# Tuning a minibinder against a Streptomyces rhodanese-related sulfurtransferase

Target sequence: METRDLLGALSAWYADQCDGDWEHEFGVKIETLDNPGWLIQVDLPGTSKEGVTLAPESEEGVDGSWLHRSADGRILRVACGPKDLERAVRAALDFLST

Starting binder sequence: RLPPLTPNDWLLIIELIRDERDGRPVLRFFLRRPGDPDFDEDNPIDAAIIPGSSLRDLVRDAARRFQARLPPGQTVRYDDLLNQ

Predicted starting complex, target first:
Amino acid sequence: METRDLLGALSAWYADQCDGDWEHEFGVKIETLDNPGWLIQVDLPGTSKEGVTLAPESEEGVDGSWLHRSADGRILRVACGPKDLERAVRAALDFLST
Amino acid sequence: RLPPLTPNDWLLIIELIRDERDGRPVLRFFLRRPGDPDFDEDNPIDAAIIPGSSLRDLVRDAARRFQARLPPGQTVRYDDLLNQ
Repeated sequence: METRDLLGALSAWYADQCDGDWEHEFGVKIETLDNPGWLIQVDLPGTSKEGVTLAPESEEGVDGSWLHRSADGRILRVACGPKDLERAVRAALDFLST
Repeated sequence: RLPPLTPNDWLLIIELIRDERDGRPVLRFFLRRPGDPDFDEDNPIDAAIIPGSSLRDLVRDAARRFQARLPPGQTVRYDDLLNQ
């Protein structure tokens, strides 16, 4: 997956879930964290990943980079440091595309 | 290092939404206050996802557009991805 295609791939995944009903209740949200950083949340109900869990995974770099990914069957969460947003999108897509 | 958040800071919320005209996803940006779970629904900014667009550039553009609308002394806080 090329770096430029990350947003395109996420948007394509989202479009595939939209059927006129799903997108009124579920979706993809990215927000800034107070400490600082980013959080990506992807709703899984109605998708092929509904009910799929992922034990928490953490990565920490010596440069202050970090990433944390988990899924509880209802929500995929990827949190990351301020410089790690594109890496977090990649981690989300890796989960969603398997 | 980013400075501590203050009551005069605004944070970004980003949602993928379906454009009602052509059905394509766009990024919709909102502002919220630190520690506030609710966000300002009244003044969103939408950004089209087109080939060559990066998330970093779209966030930067939205943040600048929000900043231009805010009263003096209030700041859109986005992460140092945009402020190296």

The target is a rhodanese-related sulfurtransferase from Streptomyces, and the binder is an 84-residue minibinder. The binder's first strand pairs with a target strand, with backbone hydrogen bonds joining binder L12, I14 and L16 to target T32, I30 and V28, respectively. Nearby target helices present L7, L10, Y14 and L85 to nonpolar binder side chains, while target E23 and D34 form salt bridges with binder R18 and R32.

All structures and effects on binding described here are computed, not measured.

## The patch around target L7

The predicted effect of L27W on binding, judged against the starting design, is a large reduction. L27, on the binder's second strand, rests against target L7, and with tryptophan there the binder has no reliable placement on the target. The indole ring probably needs more room than this spot offers, and leucine stays.

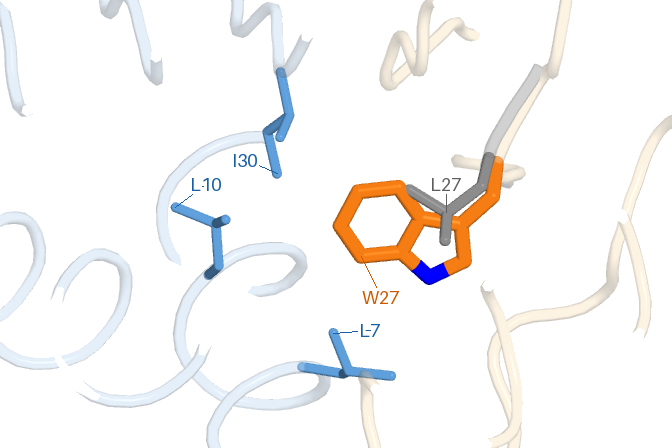
L27W is shown with the old side chain in gray, the new one in orange, and target L7, L10 and I30 in blue. Here and below, any dashes link polar atoms that lie close in one sampled model; some don't hold up in repeat predictions, and the text doesn't count them.

In the binder's first helix, L55F weakens predicted binding. Leucine contacts target L85, whereas phenylalanine reaches target L7, I30, L85 and V89. The added contacts do not explain the loss, though the rigid ring may fit awkwardly among these aliphatic side chains. Touching more of the target need not improve a design, and the mutation is dropped.

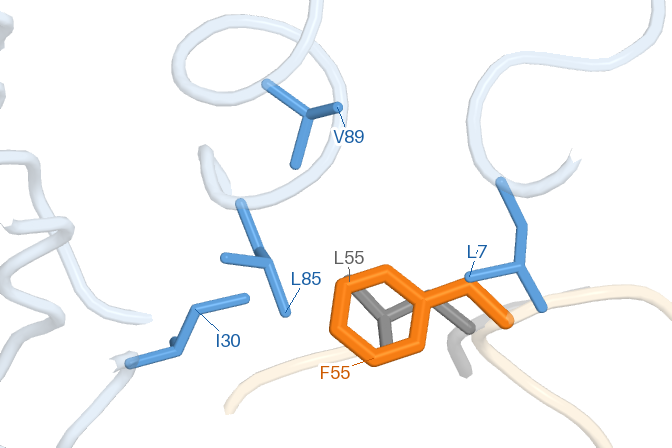
L55F is shown with target L7, I30, L85 and V89.

With I49W, the binder is expected to bind much less tightly. I49 lies in a binder loop and, like L27, leans on target L7. The tryptophan variant cannot be positioned with confidence, which suggests that this side of L7 also accommodates a large ring poorly. The starting design remains the best so far.

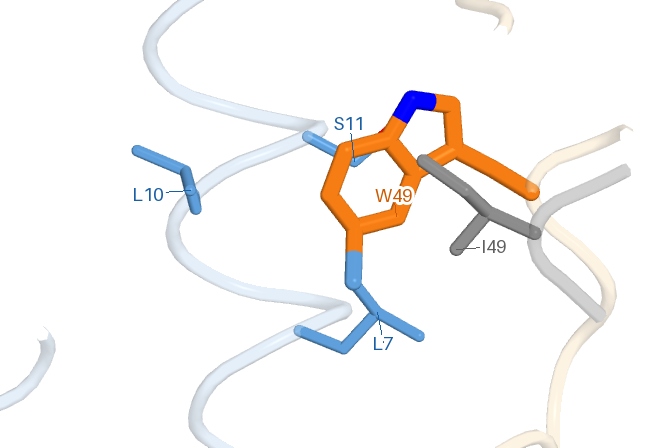
I49W is shown with target L7, L10 and S11.

## The paired strand and its surroundings

The computed effect of I14K on binding is a large reduction. Binder I14 hydrogen-bonds to target I30 through the backbone and lays its side chain against the same residue. Lysine could in principle keep the backbone pairing, yet no dependable complex emerges. The likely cost is putting a charge into a nonpolar contact, and I14 is retained.

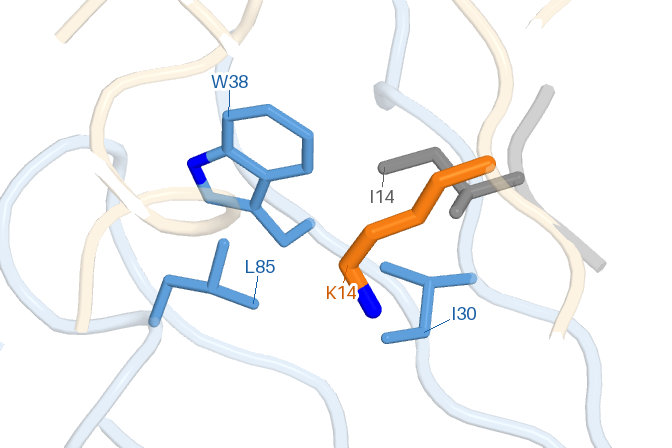
I14K, laid onto the earlier design's pose, is shown with target I30, W38 and L85.

Made together, L11F in the first strand and I49Y in the loop greatly weaken predicted binding. Binder L11 only grazes target T32 and D34, while I49 sits against target L7. The double mutant's position is uncertain, and it is set aside. An aromatic ring at 49 may again be the trouble, but the two mutations cannot be judged separately here.

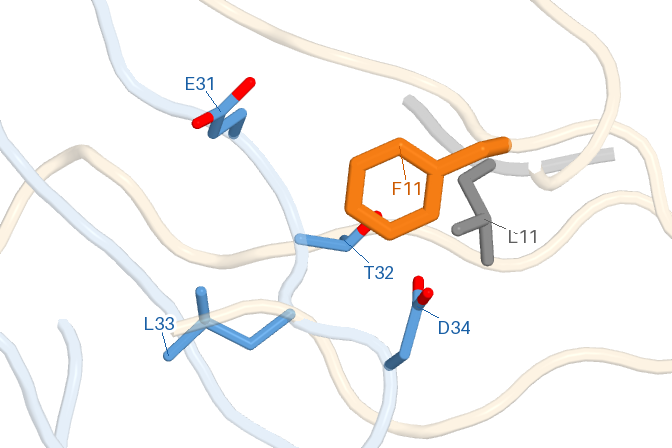
L11F, laid onto the earlier design's pose, is shown with target E31, T32, L33 and D34.

With I49T and R56I, the binder is expected to bind far less tightly. Threonine offers target L7 a smaller, more polar partner, and isoleucine removes a positive charge from the first helix, where R56 lightly touches target E86. Either change could matter, and there is no trustworthy bound structure to help decide. Neither is carried forward.

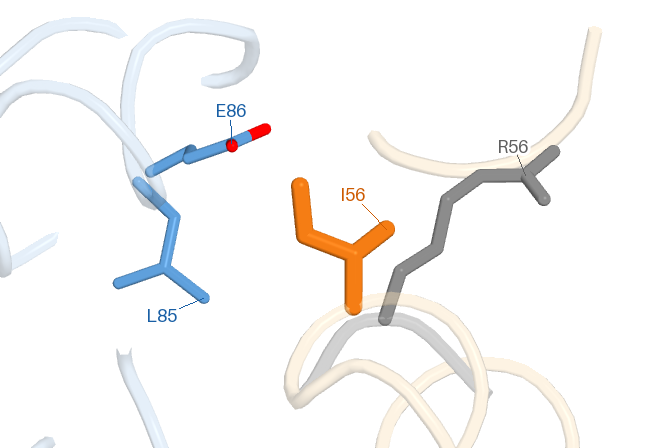
R56I is shown with target L85 and E86.

Judged against the starting design, the predicted effect of I13V is an improvement. Binder I13 lies against target K29, and the shorter valine keeps that contact while also meeting target E31. Both amino acids are beta-branched and suit a strand, so valine may preserve the pairing while fitting more neatly beside these long target side chains. This becomes the best design so far.

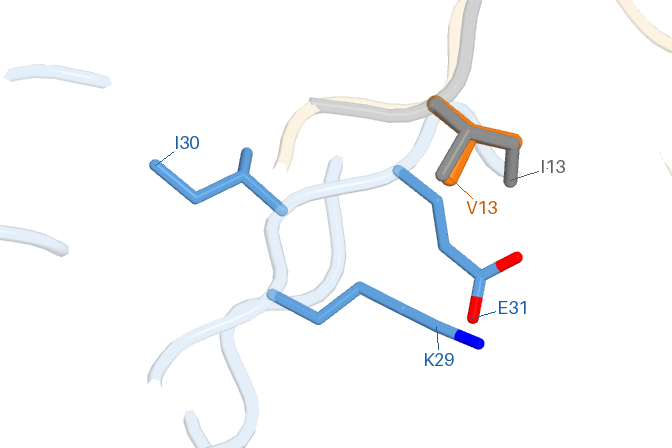
I13V is shown with target K29, I30 and E31.

Further along the same strand, L16Y sharply weakens modelled binding. Binder L16 nestles among target L10, Y14 and V28, and its backbone hydrogen-bonds to Y14 and V28. With tyrosine, the binder finds no convincing position. The pocket probably cannot take a longer, rigid side chain with a polar tip, so leucine stays.

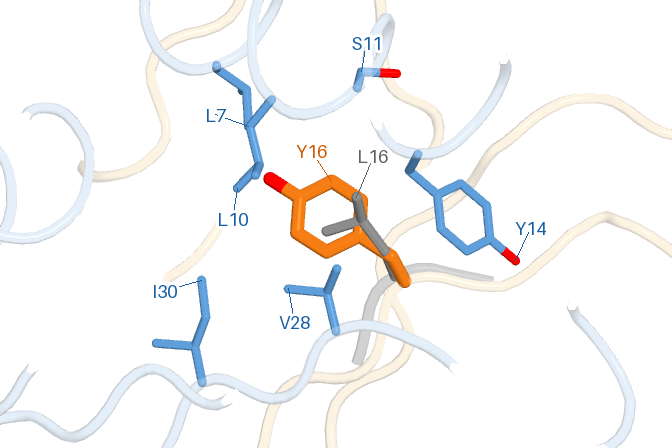
L16Y is shown with target L7, L10, S11, Y14, V28 and I30.

## The binder's helices

With L58H, the binder is expected to bind more tightly. Position 58, in the first helix, only brushes target L7 whether it holds leucine or histidine, so the contacts do not explain the gain. A more polar residue may simply suit the edge of the interface. The best design so far now carries I13V and L58H.

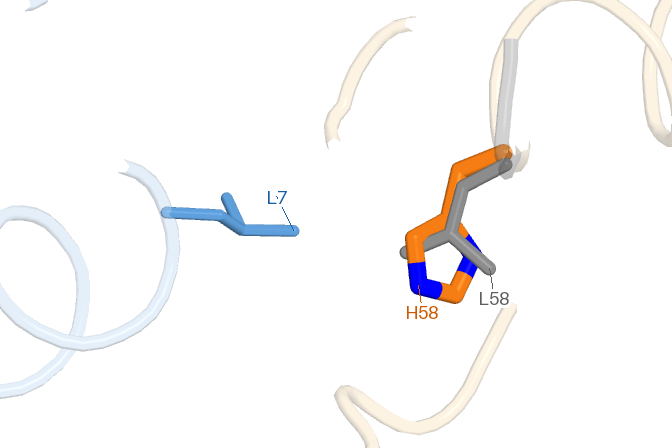
L58H is shown with target L7.

The predicted effect of D80N, judged against that design, is a large reduction in binding. D80, in the binder's second helix, lies against target K83, whereas asparagine makes no lasting contact with the target. The binder also shifts, and a salt bridge that the best design so far makes between binder R56 and target E86 is lost. The two side chains are nearly the same size, so the negative charge near K83 may help hold the binder in place. D80 is kept.

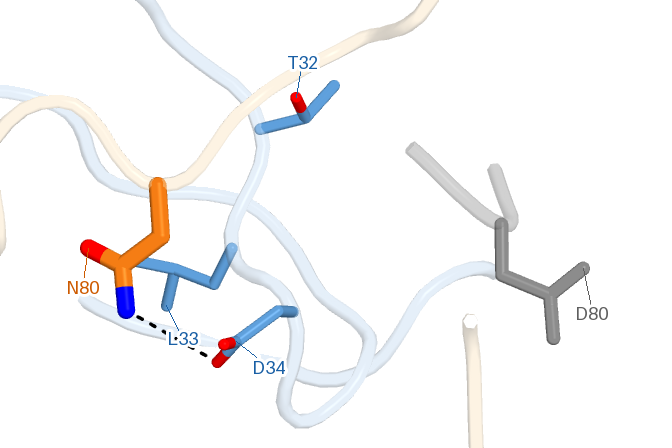
D80N is shown with target T32, L33 and D34, with the old binder laid onto the new pose.

Back in the first helix, L55F, this time alongside V13 and H58, greatly weakens predicted binding. Leucine contacts target L85 as before, but now the phenylalanine variant cannot be placed reliably. A loss in both backgrounds supports the idea that the ring is a poor shape for this site, and it is again dropped.

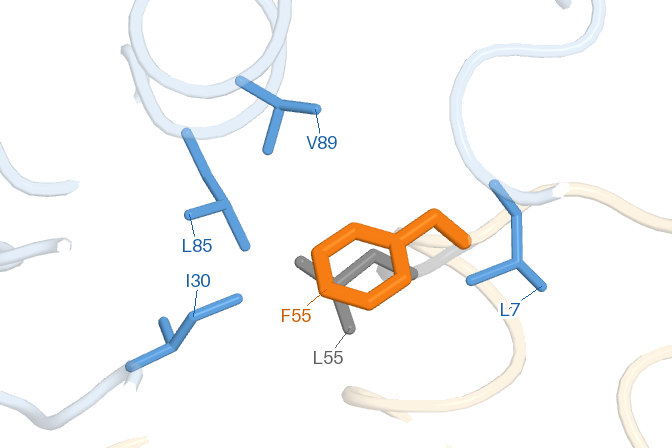
L55F is shown among target L7, I30, L85 and V89.

## The target's acidic rim

With R18M, the binder is expected to bind about as tightly as the best design so far. R18, on the first strand, contacts target C18 and forms a salt bridge with target E23. Methionine gives up that bridge and lies against target A15 and C18, while binder R56 also loses its bridge to target E86. Nonpolar contact may make up for the lost charge pairing, but with no clear gain, arginine stays.

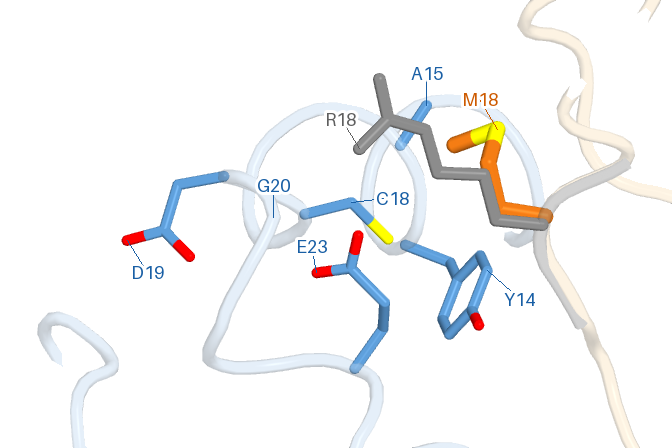
R18M is shown with target Y14, A15, C18, D19, G20 and E23.

The computed effect of P34K on binding is roughly neutral. Binder P34 sits in a loop that just skims target D34, and lysine does no more than that. Placing a positive charge near an acid does not ensure a salt bridge, perhaps because an exposed lysine is already well solvated. The mutation is not kept.

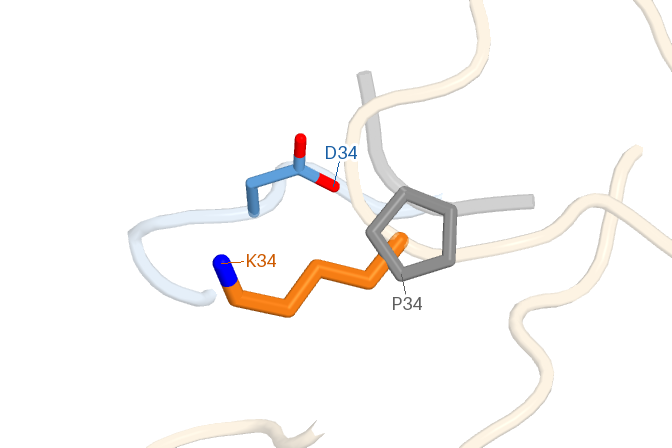
Binder P34K is shown with target D34.

## Contacts along the target's helices and W38

The strand mutation L16S, paired with the loop mutation I49L, greatly weakens predicted binding. Serine removes most of the side chain that fills the space among target L10, Y14 and V28, and leucine changes the branching next to target L7. The resulting complex is too uncertain to interpret. An underfilled pocket at 16 is a plausible cause, although I49L may contribute, and both are discarded.

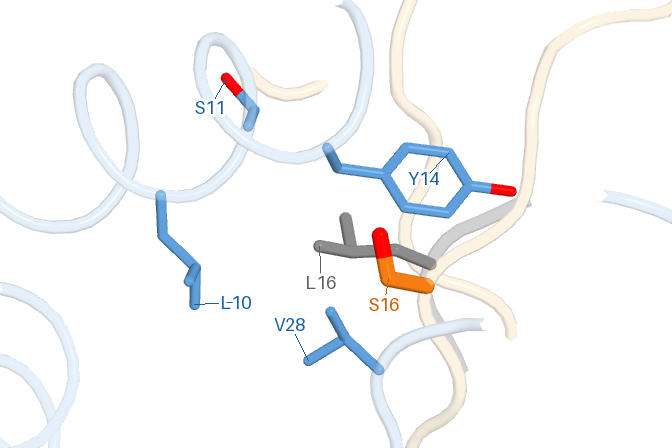
L16S, laid onto the earlier design's pose, is shown with target L10, S11, Y14 and V28.

With L81E, the binder is expected to bind much less tightly. L81, in the second helix, presses against target W38 and L85, and the glutamate variant has no well-defined place on the target. A carboxylate would have to shed water to sit on this nonpolar surface, which probably accounts for the loss. Leucine is retained.

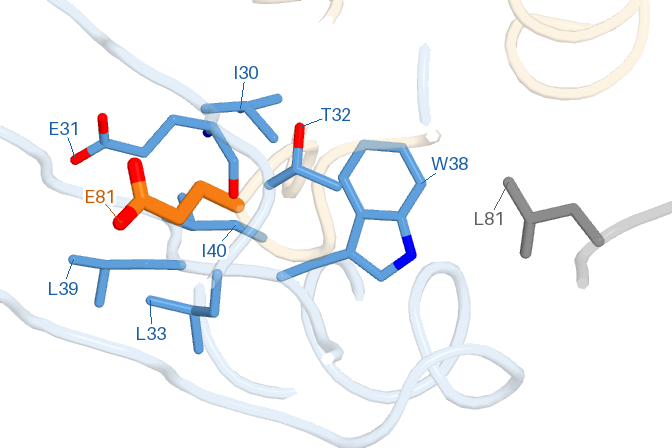
L81E, laid onto the earlier design's pose, is shown with target residues including I30, T32, W38 and I40.

The predicted effect of R18D and G52N together is a large reduction in binding. Binder R18 pairs with target E23, and the backbone of binder G52 hydrogen-bonds to target D5. Once both are mutated, no credible arrangement is found. Aspartate may repel E23, or the loop may need glycine's flexibility, and this design cannot tell the two apart. Neither mutation is kept.

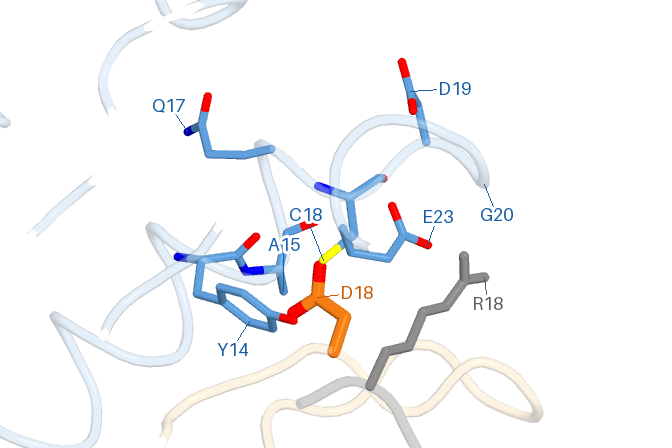
R18D, laid onto the earlier design's pose, is shown with target residues including Y14, A15, C18 and E23.

In the binder's loops, S53R and Y78A together greatly strengthen predicted binding. Position 53 only grazes target D5 and L7, as either serine or arginine. Y78 has no persistent target contact, and alanine there just reaches target W38.

The clearer changes lie elsewhere. Binder L55 gains contact with target I30 and a backbone hydrogen bond to target E86, binder L16 trades target L10 for S11, and binder R56 loses its salt bridge with E86. The pair may let the binder settle differently against the target, though neither mutation can be credited alone. Both are carried forward.

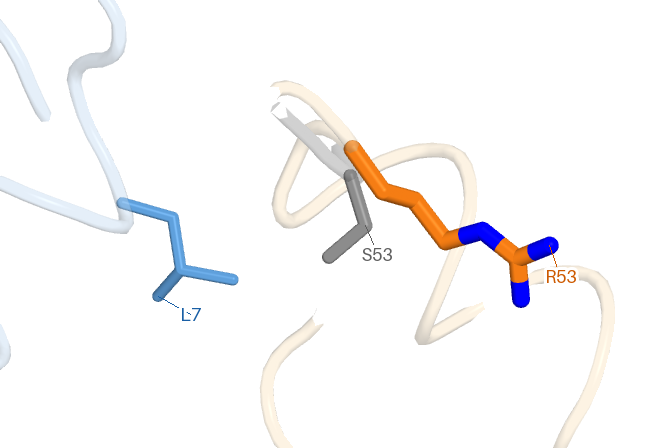
S53R is shown with target L7.

## The whole interface

The best design overall carries I13V, S53R, L58H and Y78A. It is predicted to bind far better than the start, and its interface is modelled with confidence.

Final binder sequence: RLPPLTPNDWLLVIELIRDERDGRPVLRFFLRRPGDPDFDEDNPIDAAIIPGRSLRDHVRDAARRFQARLPPGQTVRADDLLNQ

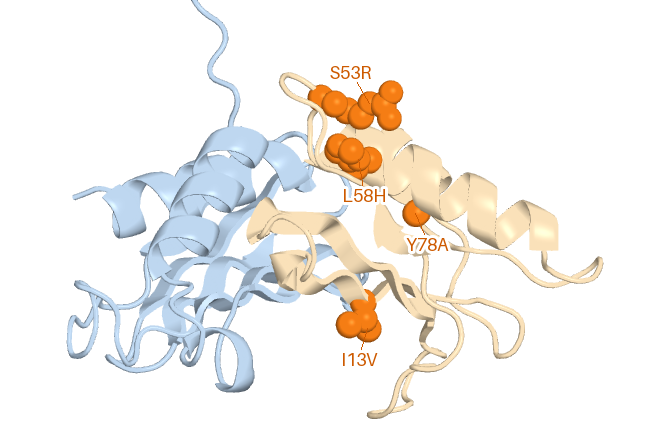
The final complex is shown with the target in pale blue, the binder in pale orange, and the side chains that differ from the start as orange spheres.

The predictions favor a binder that pairs its backbone at positions 12, 14 and 16 with the target strand and covers the neighboring nonpolar surface with medium-sized aliphatic side chains. Binder I14 meets target I30, L16 sits by target Y14 and V28, L27 and I49 share target L7, L55 lies on target L85, and L81 covers target W38. Aromatic rings at 16, 27, 49 and 55 are disfavored, as are lysine at 14 and glutamate at 81. Every design that replaces I49 fares much worse, although only tryptophan is tested alone.

Around this core, the predictions favor aspartate over asparagine at binder position 80, and accept either arginine or methionine at 18. The salt bridge from binder R56 to target E86 appears dispensable, and lysine at binder position 34 adds nothing clear. The predicted gains come from valine at 13, facing target K29, and from positions that begin with little or no target contact: histidine at 58, and arginine at 53 together with alanine at 78. For this target, the predictions favor keeping the aliphatic core intact and adjusting the residues at its edges.